# Substitutions in an antibody Fv modelled against a lipoyl-binding domain-containing protein

A surface that mixes acidic side chains, exposed strand backbone and hydrophobic patches poses a chemical problem: a binder must cover the nonpolar parts without leaving polar groups buried and unpaired. The target here was a lipoyl-binding domain-containing protein from Thermoactinomycetaceae, possibly just one domain of it, and the binder was an antibody Fv.

Target sequence: MKIQSSIVSSYHGTVVKIFHPFSLSFRKDQPLFLIRTKEGLLKEVVADSPGTIHSFEVSVGDEVVPGMILAYTEEDLSDYESGHDSKASETC

Starting Fv: VH: QVQLEQSGAEVKKPGSSVKVSCKASGPNSLNFPVSWVRQAPGQGLEWMGRIVILYGLTNYAQKFQGRVTFTADKSTATSYMELRSLKSEDTAVYYCARPLNPGVGGSFGVWGLGTTVTVSS VL: DIVMTQSPLSLPVIPGEPASISCRSSQSLLRSYGNTYLDWYLQKPGQSPQLLIYLVSKRASGVPDRFSGSGSGTDFTLTISRVEAEDVGVYYCLQRYNNRSRTFGGGTKLEIK

Predicted starting complex, target first:
Amino acid sequence: MKIQSSIVSSYHGTVVKIFHPFSLSFRKDQPLFLIRTKEGLLKEVVADSPGTIHSFEVSVGDEVVPGMILAYTEEDLSDYESGHDSKASETC
Amino acid sequence: QVQLEQSGAEVKKPGSSVKVSCKASGPNSLNFPVSWVRQAPGQGLEWMGRIVILYGLTNYAQKFQGRVTFTADKSTATSYMELRSLKSEDTAVYYCARPLNPGVGGSFGVWGLGTTVTVSS
Amino acid sequence: DIVMTQSPLSLPVIPGEPASISCRSSQSLLRSYGNTYLDWYLQKPGQSPQLLIYLVSKRASGVPDRFSGSGSGTDFTLTISRVEAEDVGVYYCLQRYNNRSRTFGGGTKLEIK
Repeated sequence: MKIQSSIVSSYHGTVVKIFHPFSLSFRKDQPLFLIRTKEGLLKEVVADSPGTIHSFEVSVGDEVVPGMILAYTEEDLSDYESGHDSKASETC
Repeated sequence: QVQLEQSGAEVKKPGSSVKVSCKASGPNSLNFPVSWVRQAPGQGLEWMGRIVILYGLTNYAQKFQGRVTFTADKSTATSYMELRSLKSEDTAVYYCARPLNPGVGGSFGVWGLGTTVTVSS
Repeated sequence: DIVMTQSPLSLPVIPGEPASISCRSSQSLLRSYGNTYLDWYLQKPGQSPQLLIYLVSKRASGVPDRFSGSGSGTDFTLTISRVEAEDVGVYYCLQRYNNRSRTFGGGTKLEIK
């Protein structure tokens, strides 16, 4: 099942990078935005579900706040995703 | 469906200020940006700026920088536009507008009915 | 600021015939790997503006399919395949390339001959 949704910022800061997936498709936990907080920390905004970007609503250099919409999406809530992608955790 | 309710018409003298309200009724989210757009009699549409109600984050059009202030009351889902040092050229209908829902695009899908502000001596 | 130029300023039409409205931007409205940020709005007499087309070619909910948008980069067109009496009003394009600036075109008044 596909639903209309959005990606929101979890941070107050400045957009320093937008990760543009080739097909505009993204997976659960995929980084989509990089935010520099006013303290200078680099924070990622990640996808909570797989889906497709309909439109980006911010640009590099924009100030953002928690809850601000960064992109409109269509998210896929099919049974395929419910436990299959949980192996994708990685740390450096 | 969300509706935007604007405050009533105002008649003001030059040099004074006006504060117009825009309240969301019905289903709403505080993270949608609210834009203010004005239209002088017989003229086109002019974007004044926007506010994200949730944290009061604003962007003002350069023409209005220093004369306009947007504020918000999160508890009532209301945004405000205050325009200072009014001149006769500020006579216009002032609209608020925002996206309809988290659908495809951040376009102005919802508009208030407008607030007429008349500046005359 | 991005300048938006609309033509024609006035467009008298006969009902049932096609109409076409042009909008040109002073710079490209295309974002890298993203969309082109050009919308069309209609303001019917005595009403607030209403969204017709967003992101160049996407029809807003409830907009008849006789309305279509096209274009790329800096040149955009709104087409009405068969004009109806209810289509009268002023049409505006809008650029929303970034959050710091929005610019409407000067408007095109569509009226019945």

All structures and changes in binding were computational predictions, not measurements. Binder residues carry the prefix H: (heavy chain) or L: (light chain), target residues carry none, and numbering is sequential along each chain. Each candidate was built from, and compared with, the current lead, initially the starting Fv.

## 1. H:F32->Y/H:N101->I/L:N98->T

H:F32, in CDR-H1, rested against I69 and Y72. H:N101 in CDR-H3 grazed Q4 and Y72, and L:N98 in CDR-L3 grazed S59. The candidate scored below the starting Fv and had no reliable pose. An added hydroxyl may suit the hydrophobic patch at I69 poorly, although the substitutions were not separated.

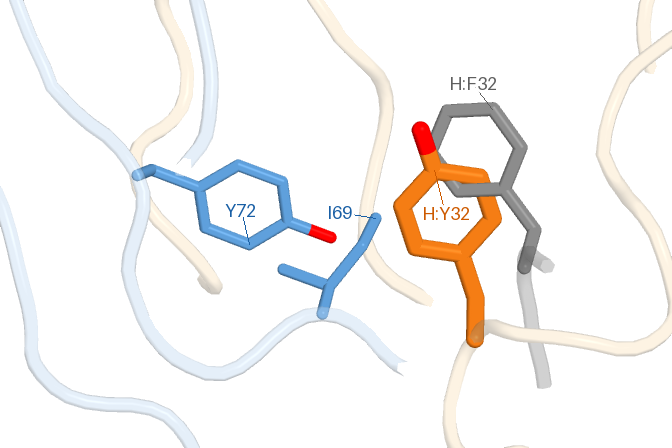
H:F32->Y near I69 and Y72, with the old side chain in gray, the new one in orange and target residues in blue. Throughout, dashed lines are the polar contacts of just the one model drawn; the text goes by what most predictions agree on, which may be fewer bonds.

## 2. H:F32->L/H:V104->S

The ring lying on I69 and Y72 became an aliphatic side chain, while H:V104, which had no persistent target contact, became serine. Predicted affinity fell, and the binding mode was uncertain. Leucine may cover the patch less fully than phenylalanine, or serine may have altered CDR-H3.

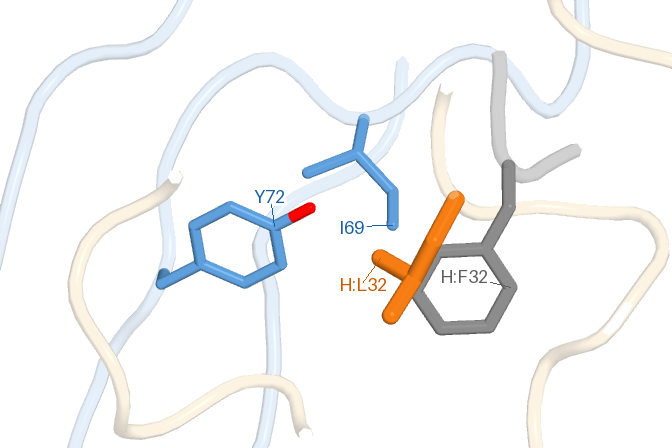
H:F32->L beside I69 and Y72.

## 3. H:L54->I/L:N98->G

Both residues were peripheral, with H:L54 of CDR-H2 brushing P66 and G67, and L:N98 brushing S59. The pair was predicted to impair binding, and no dependable complex emerged. Such faint contacts do not explain the result.

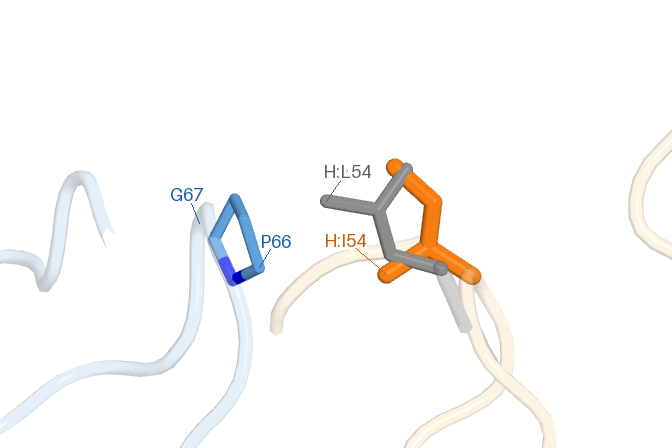
H:L54->I beside P66 and G67.

## 4. L:N99->T/L:R100->E

In CDR-L3, L:N99 hydrogen-bonded to D62 and the backbone of E57, and L:R100 formed a salt bridge with D62. This candidate came out behind in the prediction, without a trustworthy pose. Glutamate would probably repel D62, and threonine may be too short to replace the amide's bonds.

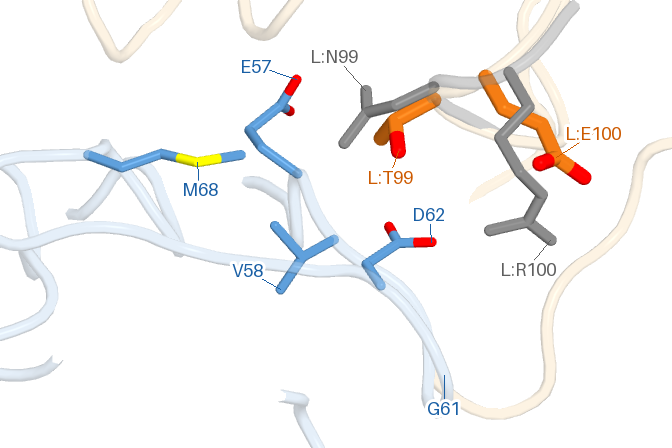
L:N99->T/L:R100->E laid onto the earlier design's pose, near E57, V58 and D62.

## 5. H:N31->W/H:R50->I/H:G105->A

H:N31 hydrogen-bonded to the G67 backbone and lay against G67 and I69. H:R50 only skimmed M68, as H:G105 did S55, E57 and Y72. The variant was predicted to bind worse and could not be placed reliably. Tryptophan may have crowded the G67 loop, though any of the substitutions could have contributed.

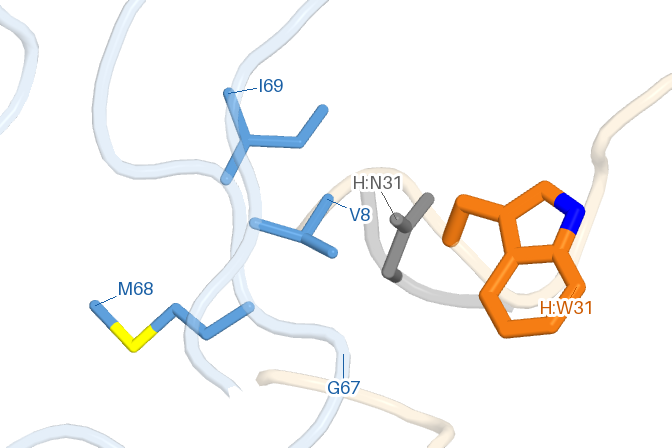
H:N31->W laid onto the earlier design's pose, near G67, M68 and I69.

## 6. L:Y33->E/L:N35->Q

In CDR-L1, L:Y33 leaned on H20, while L:N35 touched S55 and hydrogen-bonded to the H54 backbone. Predicted affinity rose sharply, and both substitutions entered the current lead.

L:E33 contacted H20 and F56, and L:Q35 kept the backbone bond while reaching L24. Glutamate may fit beside histidine better than a bulky ring, and glutamine's extra methylene plausibly added reach, but their shares are unknown. Elsewhere, H:L54 settled on G67, H:P102 shifted from Y72 to Q4, and the H:G105 backbone bonded to S55. The packing of H:N31 on G67 and a salt bridge from L:R96 to E57 were lost.

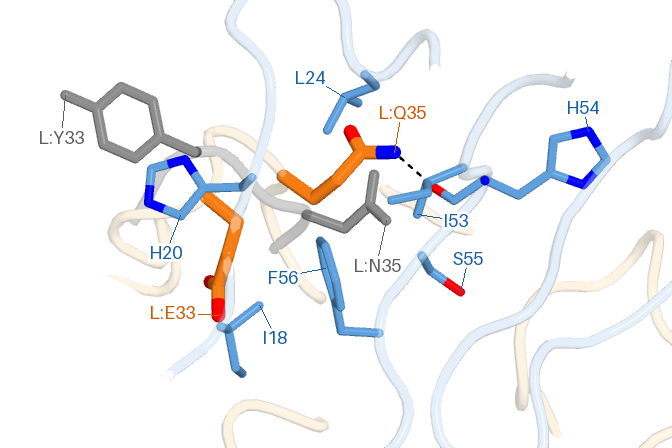
L:Y33->E/L:N35->Q among H20, L24, H54, S55 and F56.

## 7. L:S32->K/L:N99->Y

L:S32 made only glancing contact with H20, whereas L:N99 still bonded to D62 and the E57 backbone. The candidate scored far below the current lead, with its placement unresolved. A tyrosine ring probably could not reproduce the compact amide's bonding geometry, while the lysine's effect remained unknown.

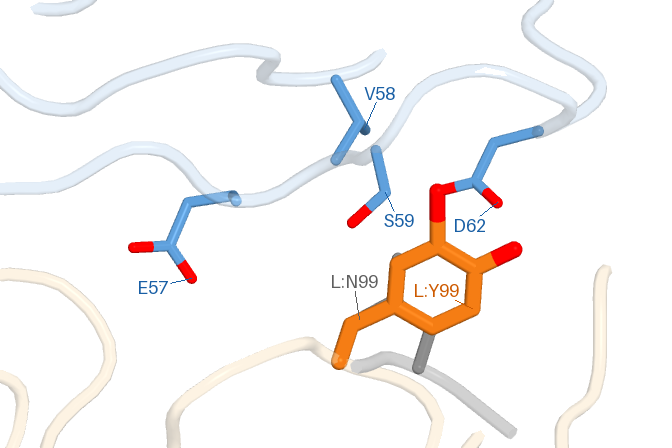
L:N99->Y near E57, S59 and D62.

## 8. H:Y55->T/H:L57->M/H:G103->R

In CDR-H2, H:Y55 covered V65 and P66, and H:L57 touched E63 and M68. In CDR-H3, the H:G103 backbone hydrogen-bonded to Q4. The combination was predicted to improve binding and became the current lead.

H:T55 lay against V65 and M68, H:M57 spanned E63, V65 and M68, and H:R103 formed a salt bridge with E74. H:P102 regained Y72, while S55 lost its bond to H:G105 and its contact with L:L55. The new charge pair and a flexible methionine's fit to the hydrophobic patch are both plausible reasons, but neither was isolated.

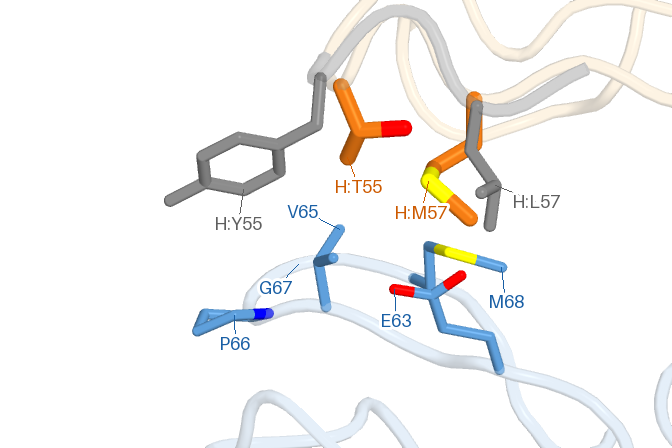
H:Y55->T/H:L57->M near E63, V65, P66 and M68.

## 9. L:E33->Y/L:R100->S

L:E33, now nestled against I18, H20 and F56, reverted to tyrosine, and serine replaced the arginine paired with D62. Predicted affinity dropped steeply, and no pose was convincing. Serine cannot form the salt bridge, and the restored ring may have fitted less well.

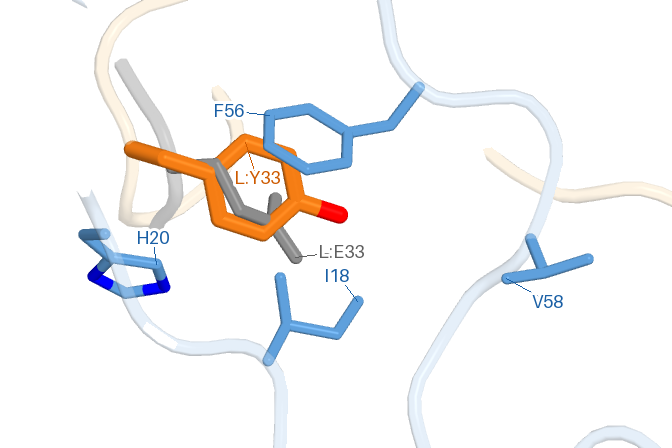
L:E33->Y laid onto the earlier design's pose, near I18, H20 and F56.

## 10. L:Q35->Y/L:N99->H

Aromatic rings replaced both amides: L:Q35 had touched L24 and bonded to the H54 backbone, and L:N99 had bonded to D62 and the E57 backbone. The candidate came out far behind in the prediction, its orientation in doubt. Rigid rings probably struggled to present hydrogen-bonding groups in the same places.

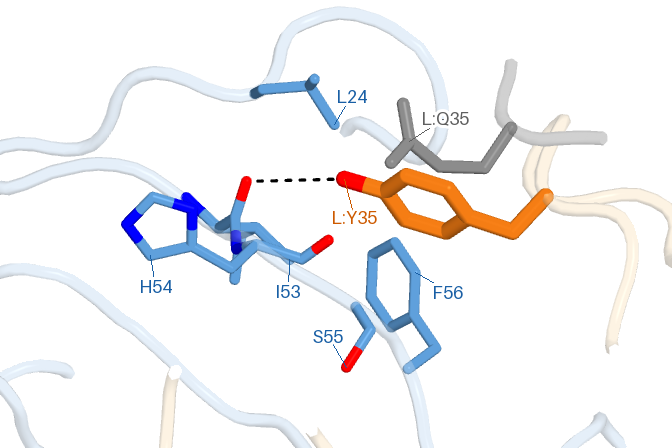
L:Q35->Y near L24, H54 and S55.

## 11. H:M57->L/L:E33->Y/L:N99->I

H:M57, on E63, V65 and M68, and L:E33, on I18, H20 and F56, returned to their starting identities. Isoleucine replaced L:N99, the partner of E57 and D62. The set was predicted to impair binding severely and gave no reliable complex. Isoleucine's side chain cannot hydrogen-bond, and the reversions may have compounded that loss.

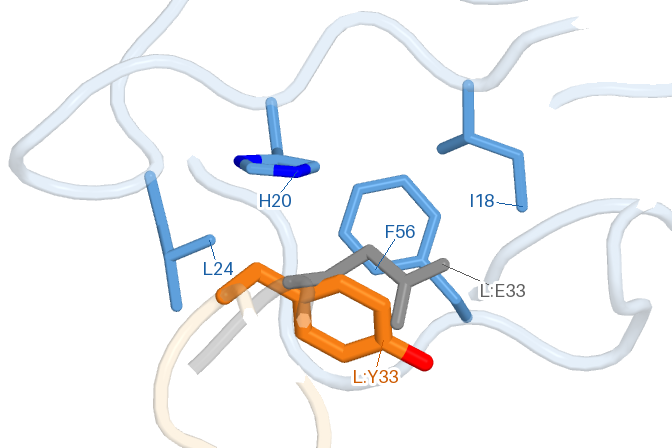
L:E33->Y near I18, H20, L24 and F56.

## 12. H:N101->P/L:E33->D

H:N101 had no lasting target contact, while L:E33 met I18, H20 and F56. This candidate scored well below the current lead, and its pose was indeterminate. Aspartate kept the charge but may have lacked the reach; alternatively, proline may have distorted CDR-H3.

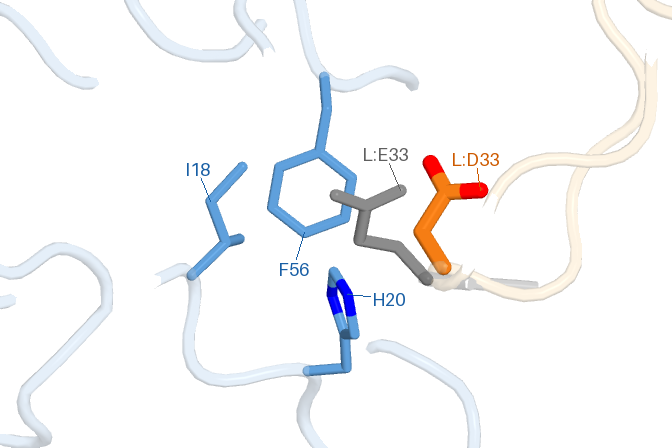
L:E33->D beside I18, H20 and F56.

## 13. H:L54->Y/H:G106->V

H:L54 rested on G67, and H:G106 lay at the fringe of S55, E57 and Y72. The variant was predicted to bind much worse, with no dependable placement. Both replacements added bulk, which might have caused crowding, and valine would also restrict backbone conformations open to glycine.

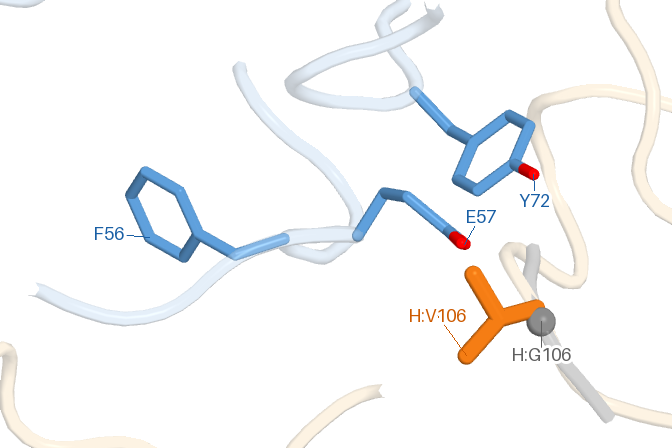
H:G106->V near F56, E57 and Y72.

## 14. H:R103->G/L:R31->Q/L:E33->Y

H:R103 was paired with E74, and L:E33 touched I18, H20 and F56. L:R31 lay along S59, hydrogen-bonding to it and to the V58 backbone. Predicted affinity fell markedly.

H:G103 merely grazed Q4 and H54, L:Q31 held no stable contact, and L:Y33 lay on H20, L24 and F56. The H:G105 bond to S55 returned, but H:M57 lost V65 and H:P102 lost Y72. Since tyrosine still found partners, the missing arginine interactions offer a likely, though unproven, explanation.

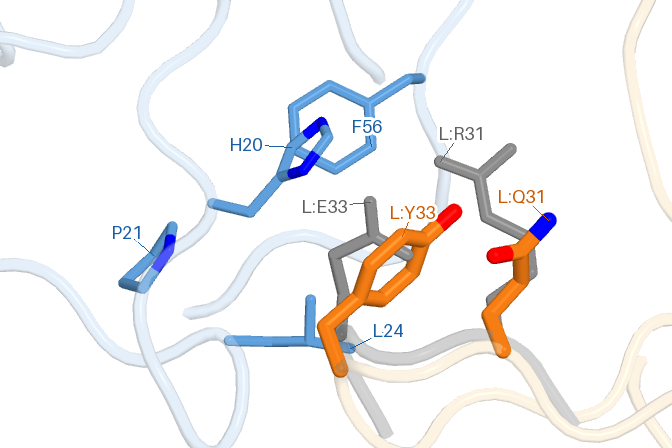
L:R31->Q/L:E33->Y with the old binder laid onto the new pose, near H20, L24 and F56.

## 15. H:R50->T/L:S32->G

In the current lead, H:R50 of CDR-H2 formed a salt bridge with E57, and L:S32 just brushed H20. The prediction put this candidate far behind and left its pose unsettled. Short, neutral threonine probably left E57 without its counter-charge, and glycine may have loosened CDR-L1.

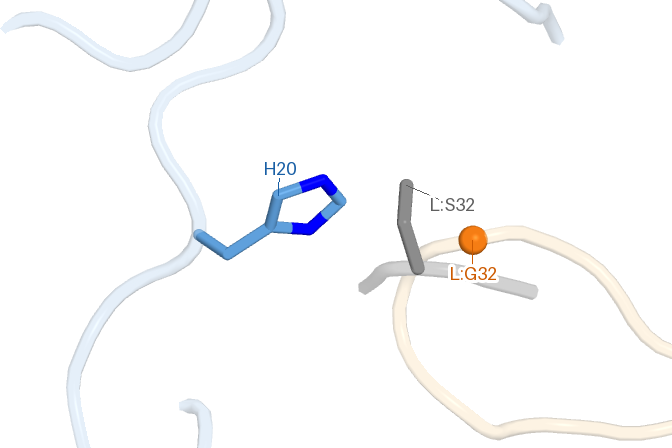
L:S32->G beside H20.

## 16. H:G106->S/L:Y37->F

H:G106 skirted S55, E57 and Y72, while L:Y37 in CDR-L1 lay on S55 and hydrogen-bonded to the F56 backbone. The pair was predicted to impair binding greatly, and no credible pose resulted. Phenylalanine lacks the hydroxyl needed for that bond, though the serine may also have mattered.

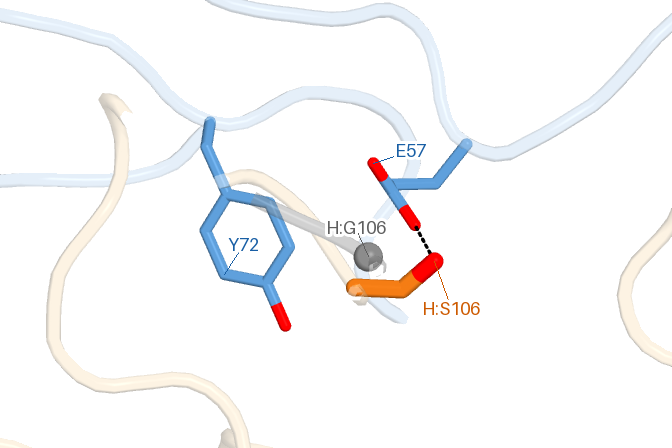
H:G106->S near E57 and Y72.

## 17. H:L54->P/H:G106->S

Proline replaced the leucine resting on G67, and serine again replaced the glycine bordering S55, E57 and Y72. The candidate scored far below the current lead and could not be positioned with confidence. Proline may have reshaped CDR-H2. The recurring losses when H:G106 was replaced also suggested a need for glycine, although it was never changed alone.

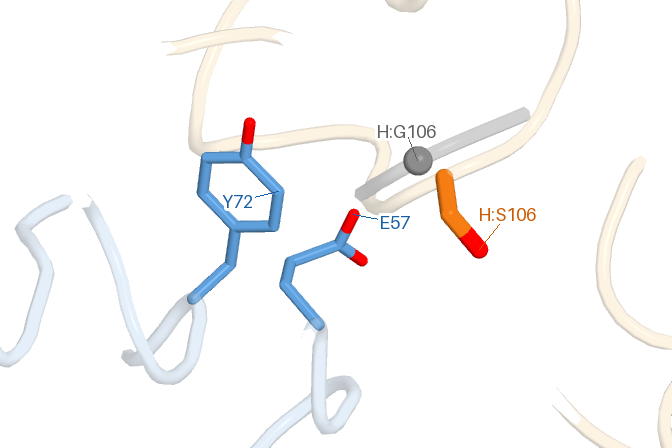
H:G106->S beside E57 and Y72.

## 18. H:P102->M/H:G105->N

H:P102 sat against Q4, S5 and Y72, and H:G105 lightly touched S55 and Y72. This variant was predicted to bind far worse, and its binding mode was unclear. Exchanging proline and glycine for longer side chains may have disrupted the shape of CDR-H3 against the target's strands.

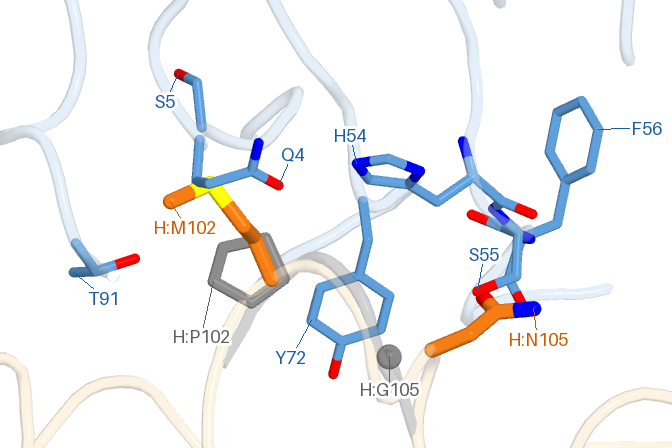
H:P102->M/H:G105->N laid onto the earlier design's pose, near Q4, S5, S55 and Y72.

## The best design and what the predictions favor

Candidate 8 was the best overall, carrying L:Y33->E/L:N35->Q together with H:Y55->T/H:L57->M/H:G103->R. It was predicted to bind far better than the starting Fv, with a confidently modelled interface.

Final Fv: VH: QVQLEQSGAEVKKPGSSVKVSCKASGPNSLNFPVSWVRQAPGQGLEWMGRIVILTGMTNYAQKFQGRVTFTADKSTATSYMELRSLKSEDTAVYYCARPLNPRVGGSFGVWGLGTTVTVSS VL: DIVMTQSPLSLPVIPGEPASISCRSSQSLLRSEGQTYLDWYLQKPGQSPQLLIYLVSKRASGVPDRFSGSGSGTDFTLTISRVEAEDVGVYYCLQRYNNRSRTFGGGTKLEIK

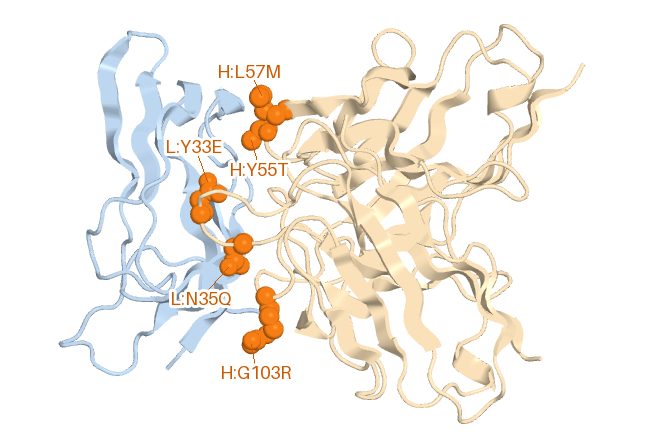
The final complex, with the target in pale blue, the binder in pale orange and side chains that differ from the start as orange spheres.

Because substitutions always came in groups, the preferences at individual positions remain inferences. The predictions favored arginines facing the target's carboxylates: H:R50 at E57, L:R100 at D62 and H:R103 at E74. They also favored hydrogen-bonding side chains along the exposed backbone, with L:Q35 at H54, L:Y37 at F56, L:N99 at E57 and D62, L:R31 at V58 and S59, and H:N31 at G67.

Packing was best served in the models by glutamate at L:33 against I18, H20 and F56, and by threonine and methionine at H:55 and H:57 against V65 and M68. H:F32 covered I69 and Y72, H:L54 covered G67, and H:P102 covered Q4, S5 and Y72.

The predictions disfavored candidates that removed or reversed the arginine charges, replaced the bonding amides with rings or hydrophobic groups, dropped the L:Y37 hydroxyl, shortened L:E33 or restored its tyrosine, or added side chains at H:G105 and H:G106.